Target: inclusion body protein from Burkholderiaceae (possibly one domain of it).

Target sequence: MSNYVQYGTNIRISNLYGGEGNPSYLGINTKQTTSITSALDPIGTYKSFSDYVNETQWTIGLVESSGDGSSVYSGDTITLVNASDGGNLALFNSYPPSDSGYPVATTTDTDDALVTINWTIIITTKKSGKDVGLNYEDNIILVANFNTLAGVLDTNGAGNNKPFQYLVTGSRLANRDGGSGTWKVLTVQG

Starting minibinder: MSLAELDSLSSDEYYRYAKRAIEARAGDPEVARAYRAFKELFLRYNDDEEYFLIVFYRKWFGRRR

This is the structural model for those sequences.
Amino acid sequence: MSNYVQYGTNIRISNLYGGEGNPSYLGINTKQTTSITSALDPIGTYKSFSDYVNETQWTIGLVESSGDGSSVYSGDTITLVNASDGGNLALFNSYPPSDSGYPVATTTDTDDALVTINWTIIITTKKSGKDVGLNYEDNIILVANFNTLAGVLDTNGAGNNKPFQYLVTGSRLANRDGGSGTWKVLTVQG
Amino acid sequence: MSLAELDSLSSDEYYRYAKRAIEARAGDPEVARAYRAFKELFLRYNDDEEYFLIVFYRKWFGRRR
Repeated sequence: MSNYVQYGTNIRISNLYGGEGNPSYLGINTKQTTSITSALDPIGTYKSFSDYVNETQWTIGLVESSGDGSSVYSGDTITLVNASDGGNLALFNSYPPSDSGYPVATTTDTDDALVTINWTIIITTKKSGKDVGLNYEDNIILVANFNTLAGVLDTNGAGNNKPFQYLVTGSRLANRDGGSGTWKVLTVQG
Repeated sequence: MSLAELDSLSSDEYYRYAKRAIEARAGDPEVARAYRAFKELFLRYNDDEEYFLIVFYRKWFGRRR
């Protein structure tokens, strides 16, 4: 019996850059301002979620399902709403992209043509045959939808990013740097 | 064929059905554009072409209204 992740569930999402056994959790910083005009909070990854319990939790929401409308399937269009600020994970095309790609932050703005909160989820874990449902511990990529493809959620940068371990962008280059665009879906219990 | 009926097929039967259905729509510019973009991205992260065809079919044909 399959235990697919359900829409409306809170999840944590870790990045695979940094190697086996070194998870880094996608989250927001509510104590820093962002330079992005319509953004709510900056996004990065945290080495540990223990001090960022709500900041590293995301509610997975349905936009367009390829299945039963309750379970998450590969190819679905989804939203991710942060449990701390209530904002949607968003890619901003209102700014010239850097070499790292497009800015990413949370937003409450759902009507800006230059901002998207819609992500195609693609499961990259090899599964038997026709099994296309999302299980906890699956590896995924997240692709922002302006048209077909705009940017892949990607870690980029280490160093003086306090309190973030890695900065996060919407990369124009798929598979940019070993696992930086690959994420793992986890229960909130970590 | 409905997604429920397709889910009753073996993986190999599903793959073959998805492939034929996609090929039948290859002349539609919107489908062709989506196919190229999704295939290029998908196969860089997962090189299973049969799995890709099933996922693509489900995304673009399975629940279209």

All structures and binding outcomes here are computational predictions, and none was measured in an experiment.

## Mutant 1: A37E+Y45V

The starting design was the first template. In its helix 3, Ala37 grazed target Leu149, while Tyr45 lay against target Thr124, Ile141, Ala174 and Asn175 and hydrogen-bonded to the Asn175 backbone. The pair was predicted to be tolerated, with no gain, so the template stayed. Glu37 found no steady partner, and Val45 kept Thr124 and Ile141, suggesting that a smaller nonpolar residue could serve there.

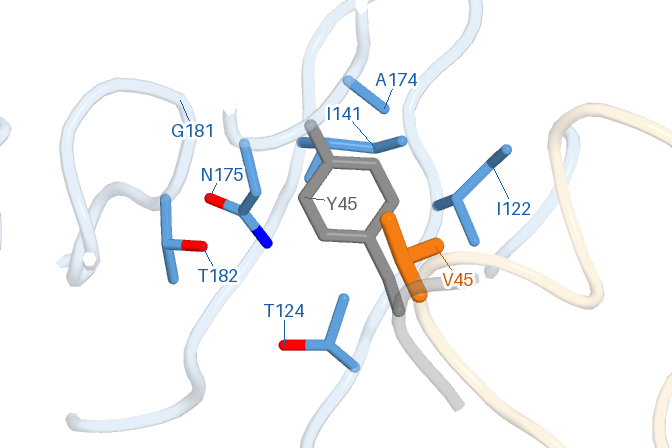
Y45V, with the old side chain in gray, the new one in orange, and target residues including Thr124, Ile141 and Asn175 in blue. Throughout, dashed lines are the polar contacts of just the one model drawn; the text counts only contacts that most of the models share.

## Mutant 2: L3M+V55L

Leu3 in binder helix 1 brushed target Ser66 and Gly67, and Val55 in helix 4 rested on target Ser74 and Val132. Computed binding went down. The mutant could not be placed reliably; leucine may have been too bulky at 55, but neither mutation was tested alone.

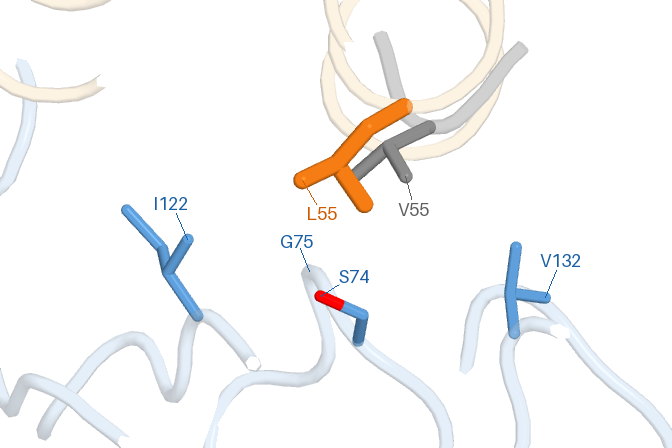
V55L beside target Ser74, Gly75, Ile122 and Val132.

## Mutant 3: L3A+Y14F+Y45D

Along with binder Leu3 and Tyr45, this mutant changed Tyr14 in helix 2, which leaned on target Lys130. The set was expected to reduce affinity, and its contacts were uncertain. One plausible cost was putting a charged aspartate against the target's nonpolar Ile141.

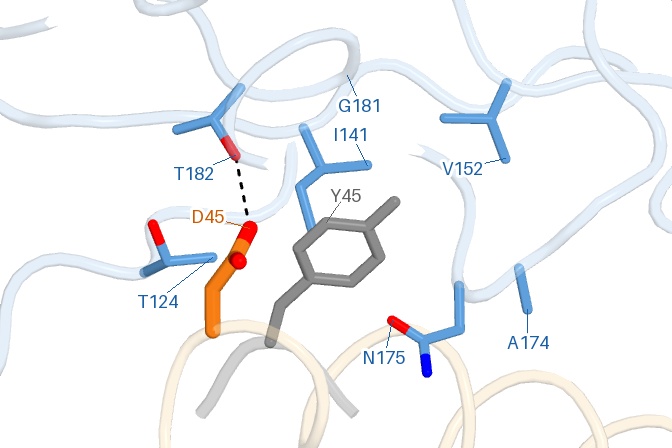
Y45D near target Thr124, Ile141, Ala174 and Asn175.

## Mutant 4: A34H+Y45N+V55N

Ala34 in binder helix 3 had no steady contact, whereas Tyr45 and Val55 covered target Ile141 and Val132, respectively. The combination was predicted to be damaging. No dependable binding geometry emerged, possibly because polar asparagines made poor partners for these hydrophobic side chains.

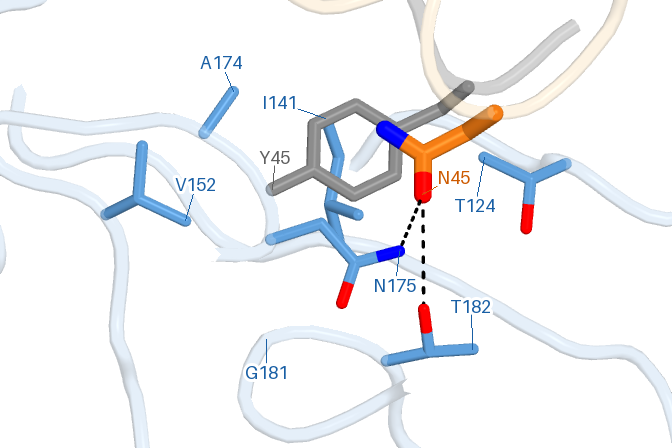
Y45N with target Thr124, Ile141, Ala174 and Asn175.

## Mutant 5: L41H+R58L

Leu41 in binder helix 3 sat among target Ile141, Val143 and Leu149. Arg58 in helix 4 touched target Val132 and hydrogen-bonded to the Ser66 backbone. Computed binding fell sharply, with no trustworthy placement. Histidine may have been too polar for that hydrophobic patch, and a leucine side chain cannot reproduce arginine's hydrogen bond.

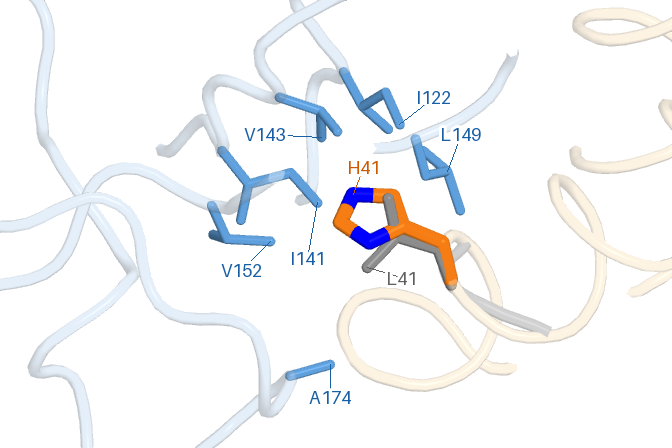
L41H laid onto the template's pose, near target Ile141, Val143 and Leu149.

## Mutant 6: L9M+V55L

Binder loop residue Leu9 hydrogen-bonded through its backbone to target Lys130, and Val55 met target Ser74 and Val132. Predicted affinity dropped, and the interface was unresolved. Methionine retains the same backbone groups, so this second loss with V55L cast suspicion on the larger side chain at 55, without isolating it.

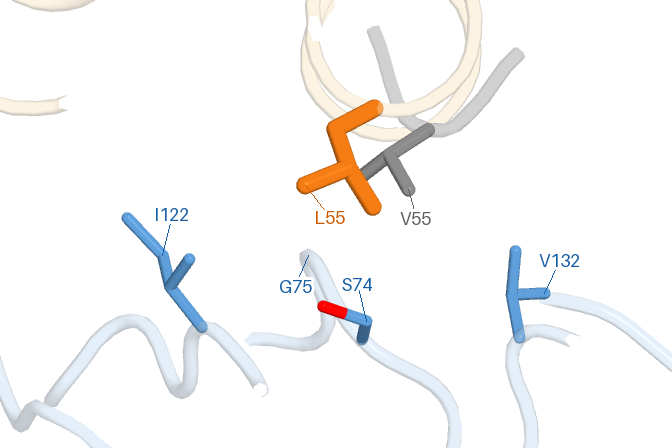
V55L with target Ser74 and Val132.

## Mutant 7: F38Y+I54T

Phe38 in binder helix 3 contacted target Ile122, and Ile54 in helix 4 lay along target Lys130. These mutations were expected to reduce affinity. Each added a hydroxyl to a nonpolar contact, perhaps at a desolvation cost, though the complex was too uncertain to show this.

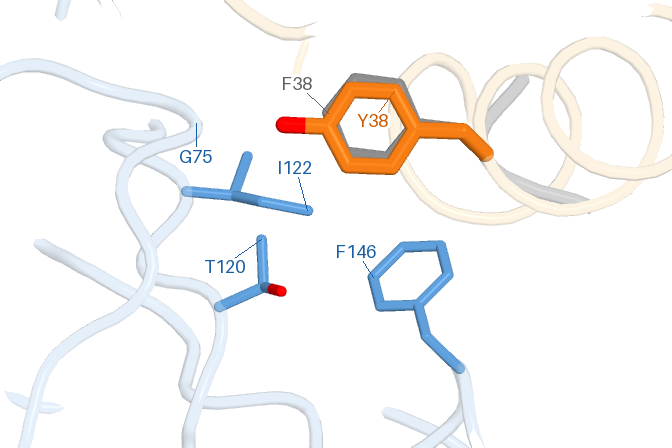
F38Y near target Thr120, Ile122 and Phe146.

## Mutant 8: L6F+Y45F+K59E

Leu6 in binder helix 1 had no steady partner, and Tyr45 bonded to target Asn175. Lys59 in helix 4 hydrogen-bonded to target Thr77 and the Gly75 backbone. The trio was predicted to be severely damaging and gave no reliable geometry. Glutamate cannot donate hydrogen bonds as lysine does, making K59E a plausible contributor.

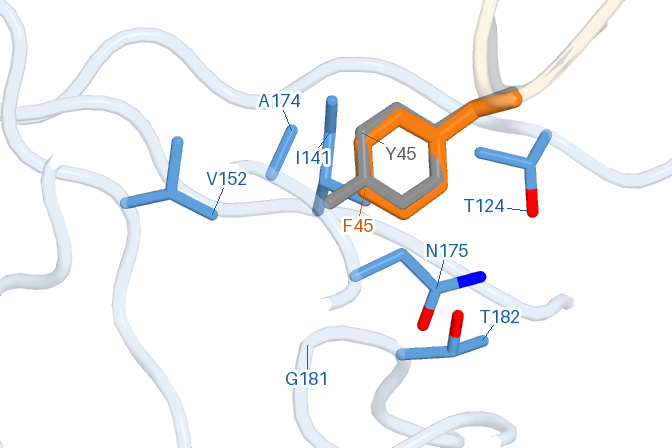
Y45F beside target Thr124, Ile141 and Asn175.

## Mutant 9: L6F+L9H+S11Y

Binder Ser11 in helix 2 touched target Gly129 and, like Leu9, hydrogen-bonded to target Lys130; Leu6 made no lasting contact. Computed binding declined. The new contacts could not be established, but tyrosine may have crowded this close approach to the target loop.

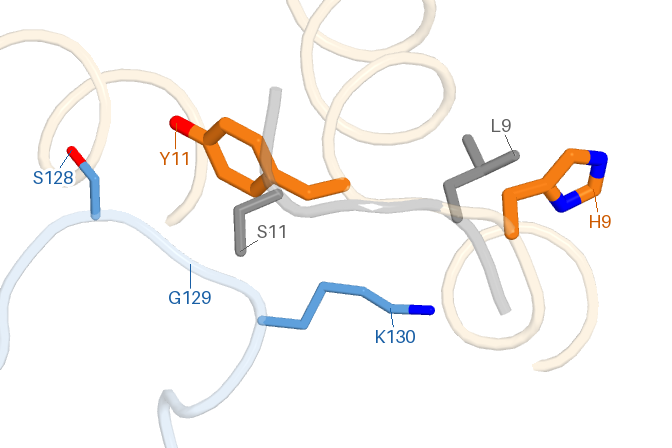
S11Y and L9H by target Ser128, Gly129 and Lys130.

## Mutant 10: S11D+L41I

Binder Ser11 met the target's Gly129–Lys130 loop, and Leu41 contacted target Ile141, Val143 and Leu149. The pair was predicted to be advantageous and became the template.

Asp11 kept Gly129 but lost the bond to Lys130. Ile41 now touched target Val143, Phe146 and Ala174, while binder Phe38 reached Phe146 and binder Arg44 engaged Ala174 and Asn175. Binder Asp47 lost its salt bridge to target Lys126, and binder Lys59 its bond to Gly75. The β-branched isoleucine may have seated helix 3 better on the hydrophobic patch, although the two mutations were not separated.

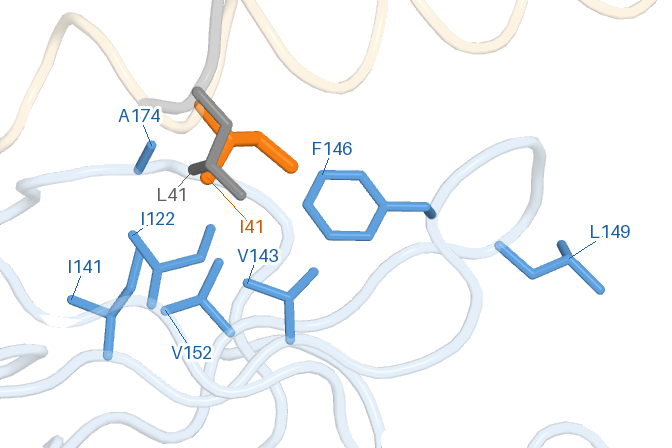
L41I among target Ile141, Val143, Phe146 and Ala174.

## Mutant 11: D11E+Y45F

In the new template, Asp11 touched target Gly129, and Tyr45 still bonded to the target Asn175 backbone. Computed binding went down. Glu11 kept Gly129, and Phe45 added contacts with target Val152 and Gly181, but binder positions 44 and 45 both lost their bonds to Asn175. Since valine had been tolerated at 45, the missing hydroxyl seemed an incomplete explanation; the longer Glu11 may also have mattered.

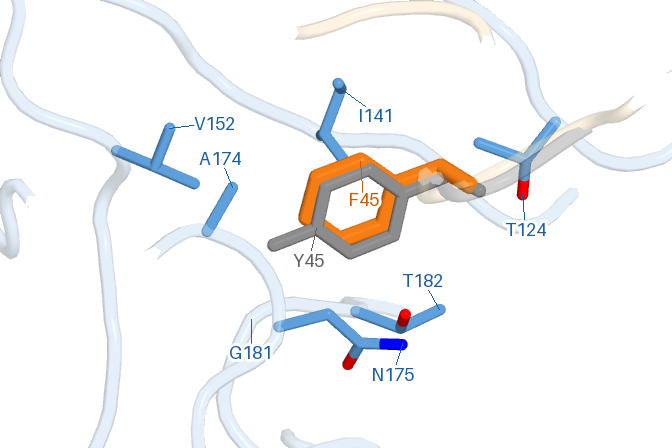
Y45F near target Val152, Asn175 and Gly181.

## Mutant 12: R33E+I54V+R63D

Arg33 in binder helix 3 skimmed target Asn147, Ile54 now rested on target Ser128, and Arg63 in the binder's tail formed a salt bridge with target Glu64. Predicted affinity was essentially unchanged, and the template was retained. Glu33, Val54 and Asp63 only grazed target Asn147, Gly129 and Ser65, respectively. The salt bridge may have been worth little, or offset by a new contact between binder Ala37 and target Phe146.

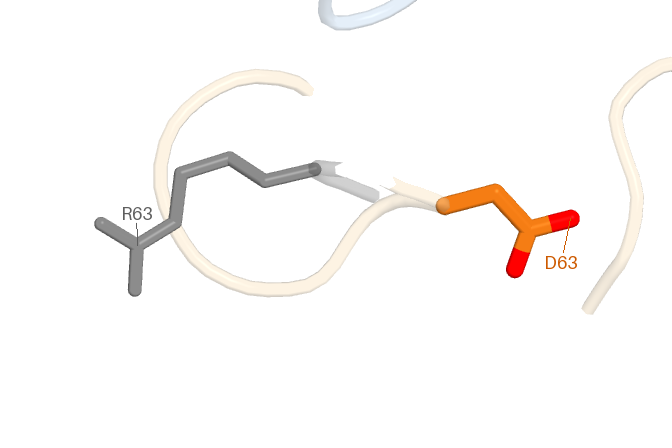
R63D with the old binder laid onto the new pose and no target residue close enough to draw.

## Mutant 13: A37S+R44D+Y45V

In binder helix 3, Ala37 brushed target Phe146, Arg44 engaged target Ala174 and Asn175, and Tyr45 covered the patch around target Ile141. Computed binding went up, and all three mutations entered the template.

Ser37 lay against Phe146 and hydrogen-bonded to its backbone, Asp44 made only glancing contacts, and Val45 held target Thr124, Ile141 and Ala174. In helix 4, Tyr51 and Val55 gained packing with target Ser74 and Val132, and Lys59 recovered its bond to target Gly75, although binder Asn46 and Asp48 lost bonds to the target loop. Y45V had brought no gain in mutant 1, so the benefit probably depended on its companions or the changed template.

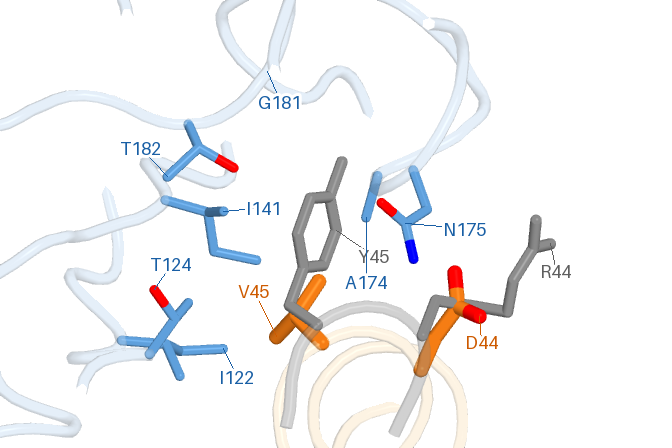
Y45V and R44D beside target Thr124, Ile141, Ala174 and Asn175.

## Mutant 14: E50T+Y51N+L53A

In binder helix 4, Glu50 and Leu53 lacked steady contacts. Tyr51 touched target Ser74, Lys127 and Val132, with hydrogen bonds to Ser74 and the Ile123 backbone. The set was expected to enhance affinity and was carried forward as the template.

Thr50 and Asn51 both settled against target Gly129, Asn51 bonding to its backbone, while Ala53 stayed off the interface. Binder Asp11 and Asn46 gained bonds to the backbones of target Gly129 and Ile123, respectively, although Asn46 lost its bond to Thr124 and Arg63 its salt bridge. Smaller polar side chains may have let the target loop fit more closely.

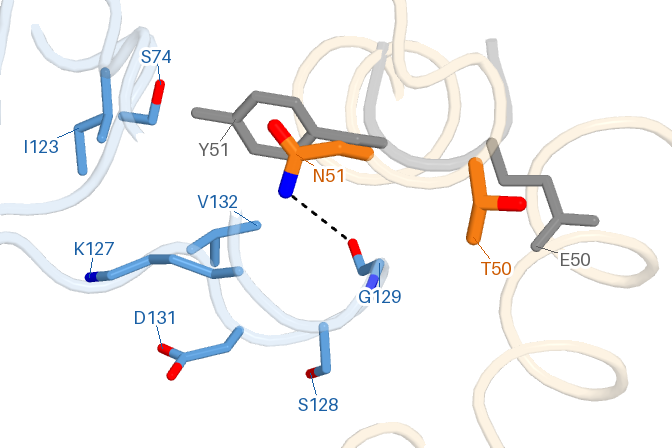
Y51N and E50T near target Ser74, Lys127, Gly129 and Val132.

## Mutant 15: D44M+I54N+R63Q

Binder Asp44 lightly touched target Ala174 and Asn175, Ile54 lay on target Lys130, and Arg63 had no steady partner. A large loss of affinity was predicted. Met44 only grazed Ala174, and Gln63 remained unengaged. Asn54 bonded to the target Gly129 backbone, while binder Asn51 lost that bond, Thr50 lost its Gly129 contact, and Arg58 moved from target Val132 to Tyr73. Asn54 may have competed with Asn51 while giving up nonpolar packing.

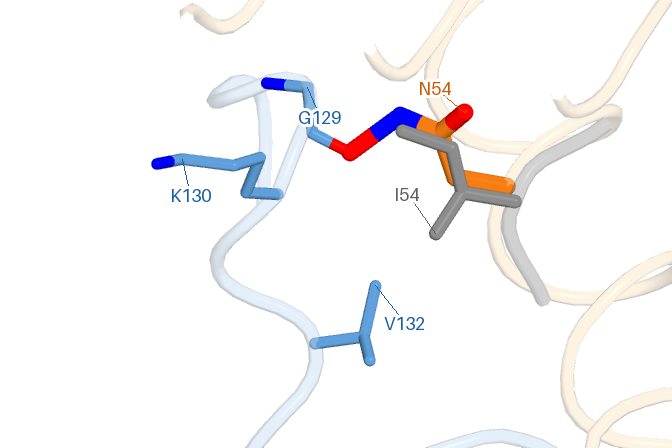
I54N beside target Gly129, Lys130 and Val132.

## The overall best design

Mutant 14 was the best, with computed binding far above that of the starting design. It carried S11D+A37S+L41I+R44D+Y45V+E50T+Y51N+L53A.

Final sequence: MSLAELDSLSDDEYYRYAKRAIEARAGDPEVARAYRSFKEIFLDVNDDETNFAIVFYRKWFGRRR

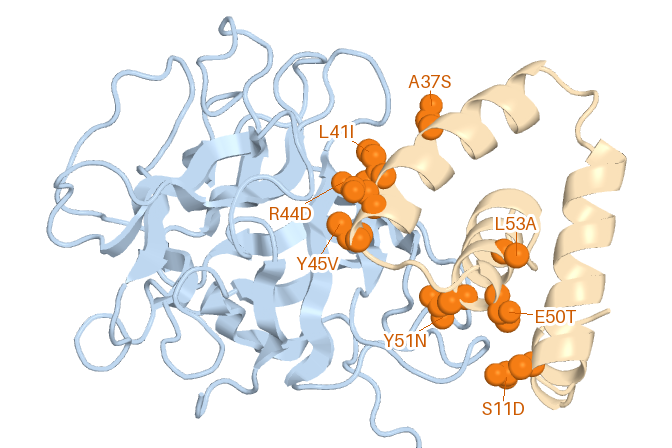
The final complex, with the target in pale blue, the binder in pale orange and the mutated side chains as orange spheres.

## What the predictions favored

Because mutations always came in groups, these preferences remained inferences. The predictions favored nonpolar side chains on binder helix 3: Phe38 and Phe42 against target Ile122, Ile41 against target Val143 and Phe146, and a compact Val45 against target Thr124, Ile141 and Ala174.

At the target's Gly129–Lys130 loop, they favored short polar binder residues (Asp11, Thr50 and Asn51), with Tyr14 and Ile54 lying along the lysine. Farther along helix 4, the best design kept Val55 against target Ser74 and Val132, and the long donors Arg58 and Lys59 for hydrogen bonds to target Ser66, Gly75 and Thr77.

The binder changes to avoid, judging from mutants with lower computed binding, were polar residues at 41, 54 or 55, aspartate, asparagine or phenylalanine at 45, tyrosine at 38, larger residues at 11 or 55, and loss of the donors at 58 or 59.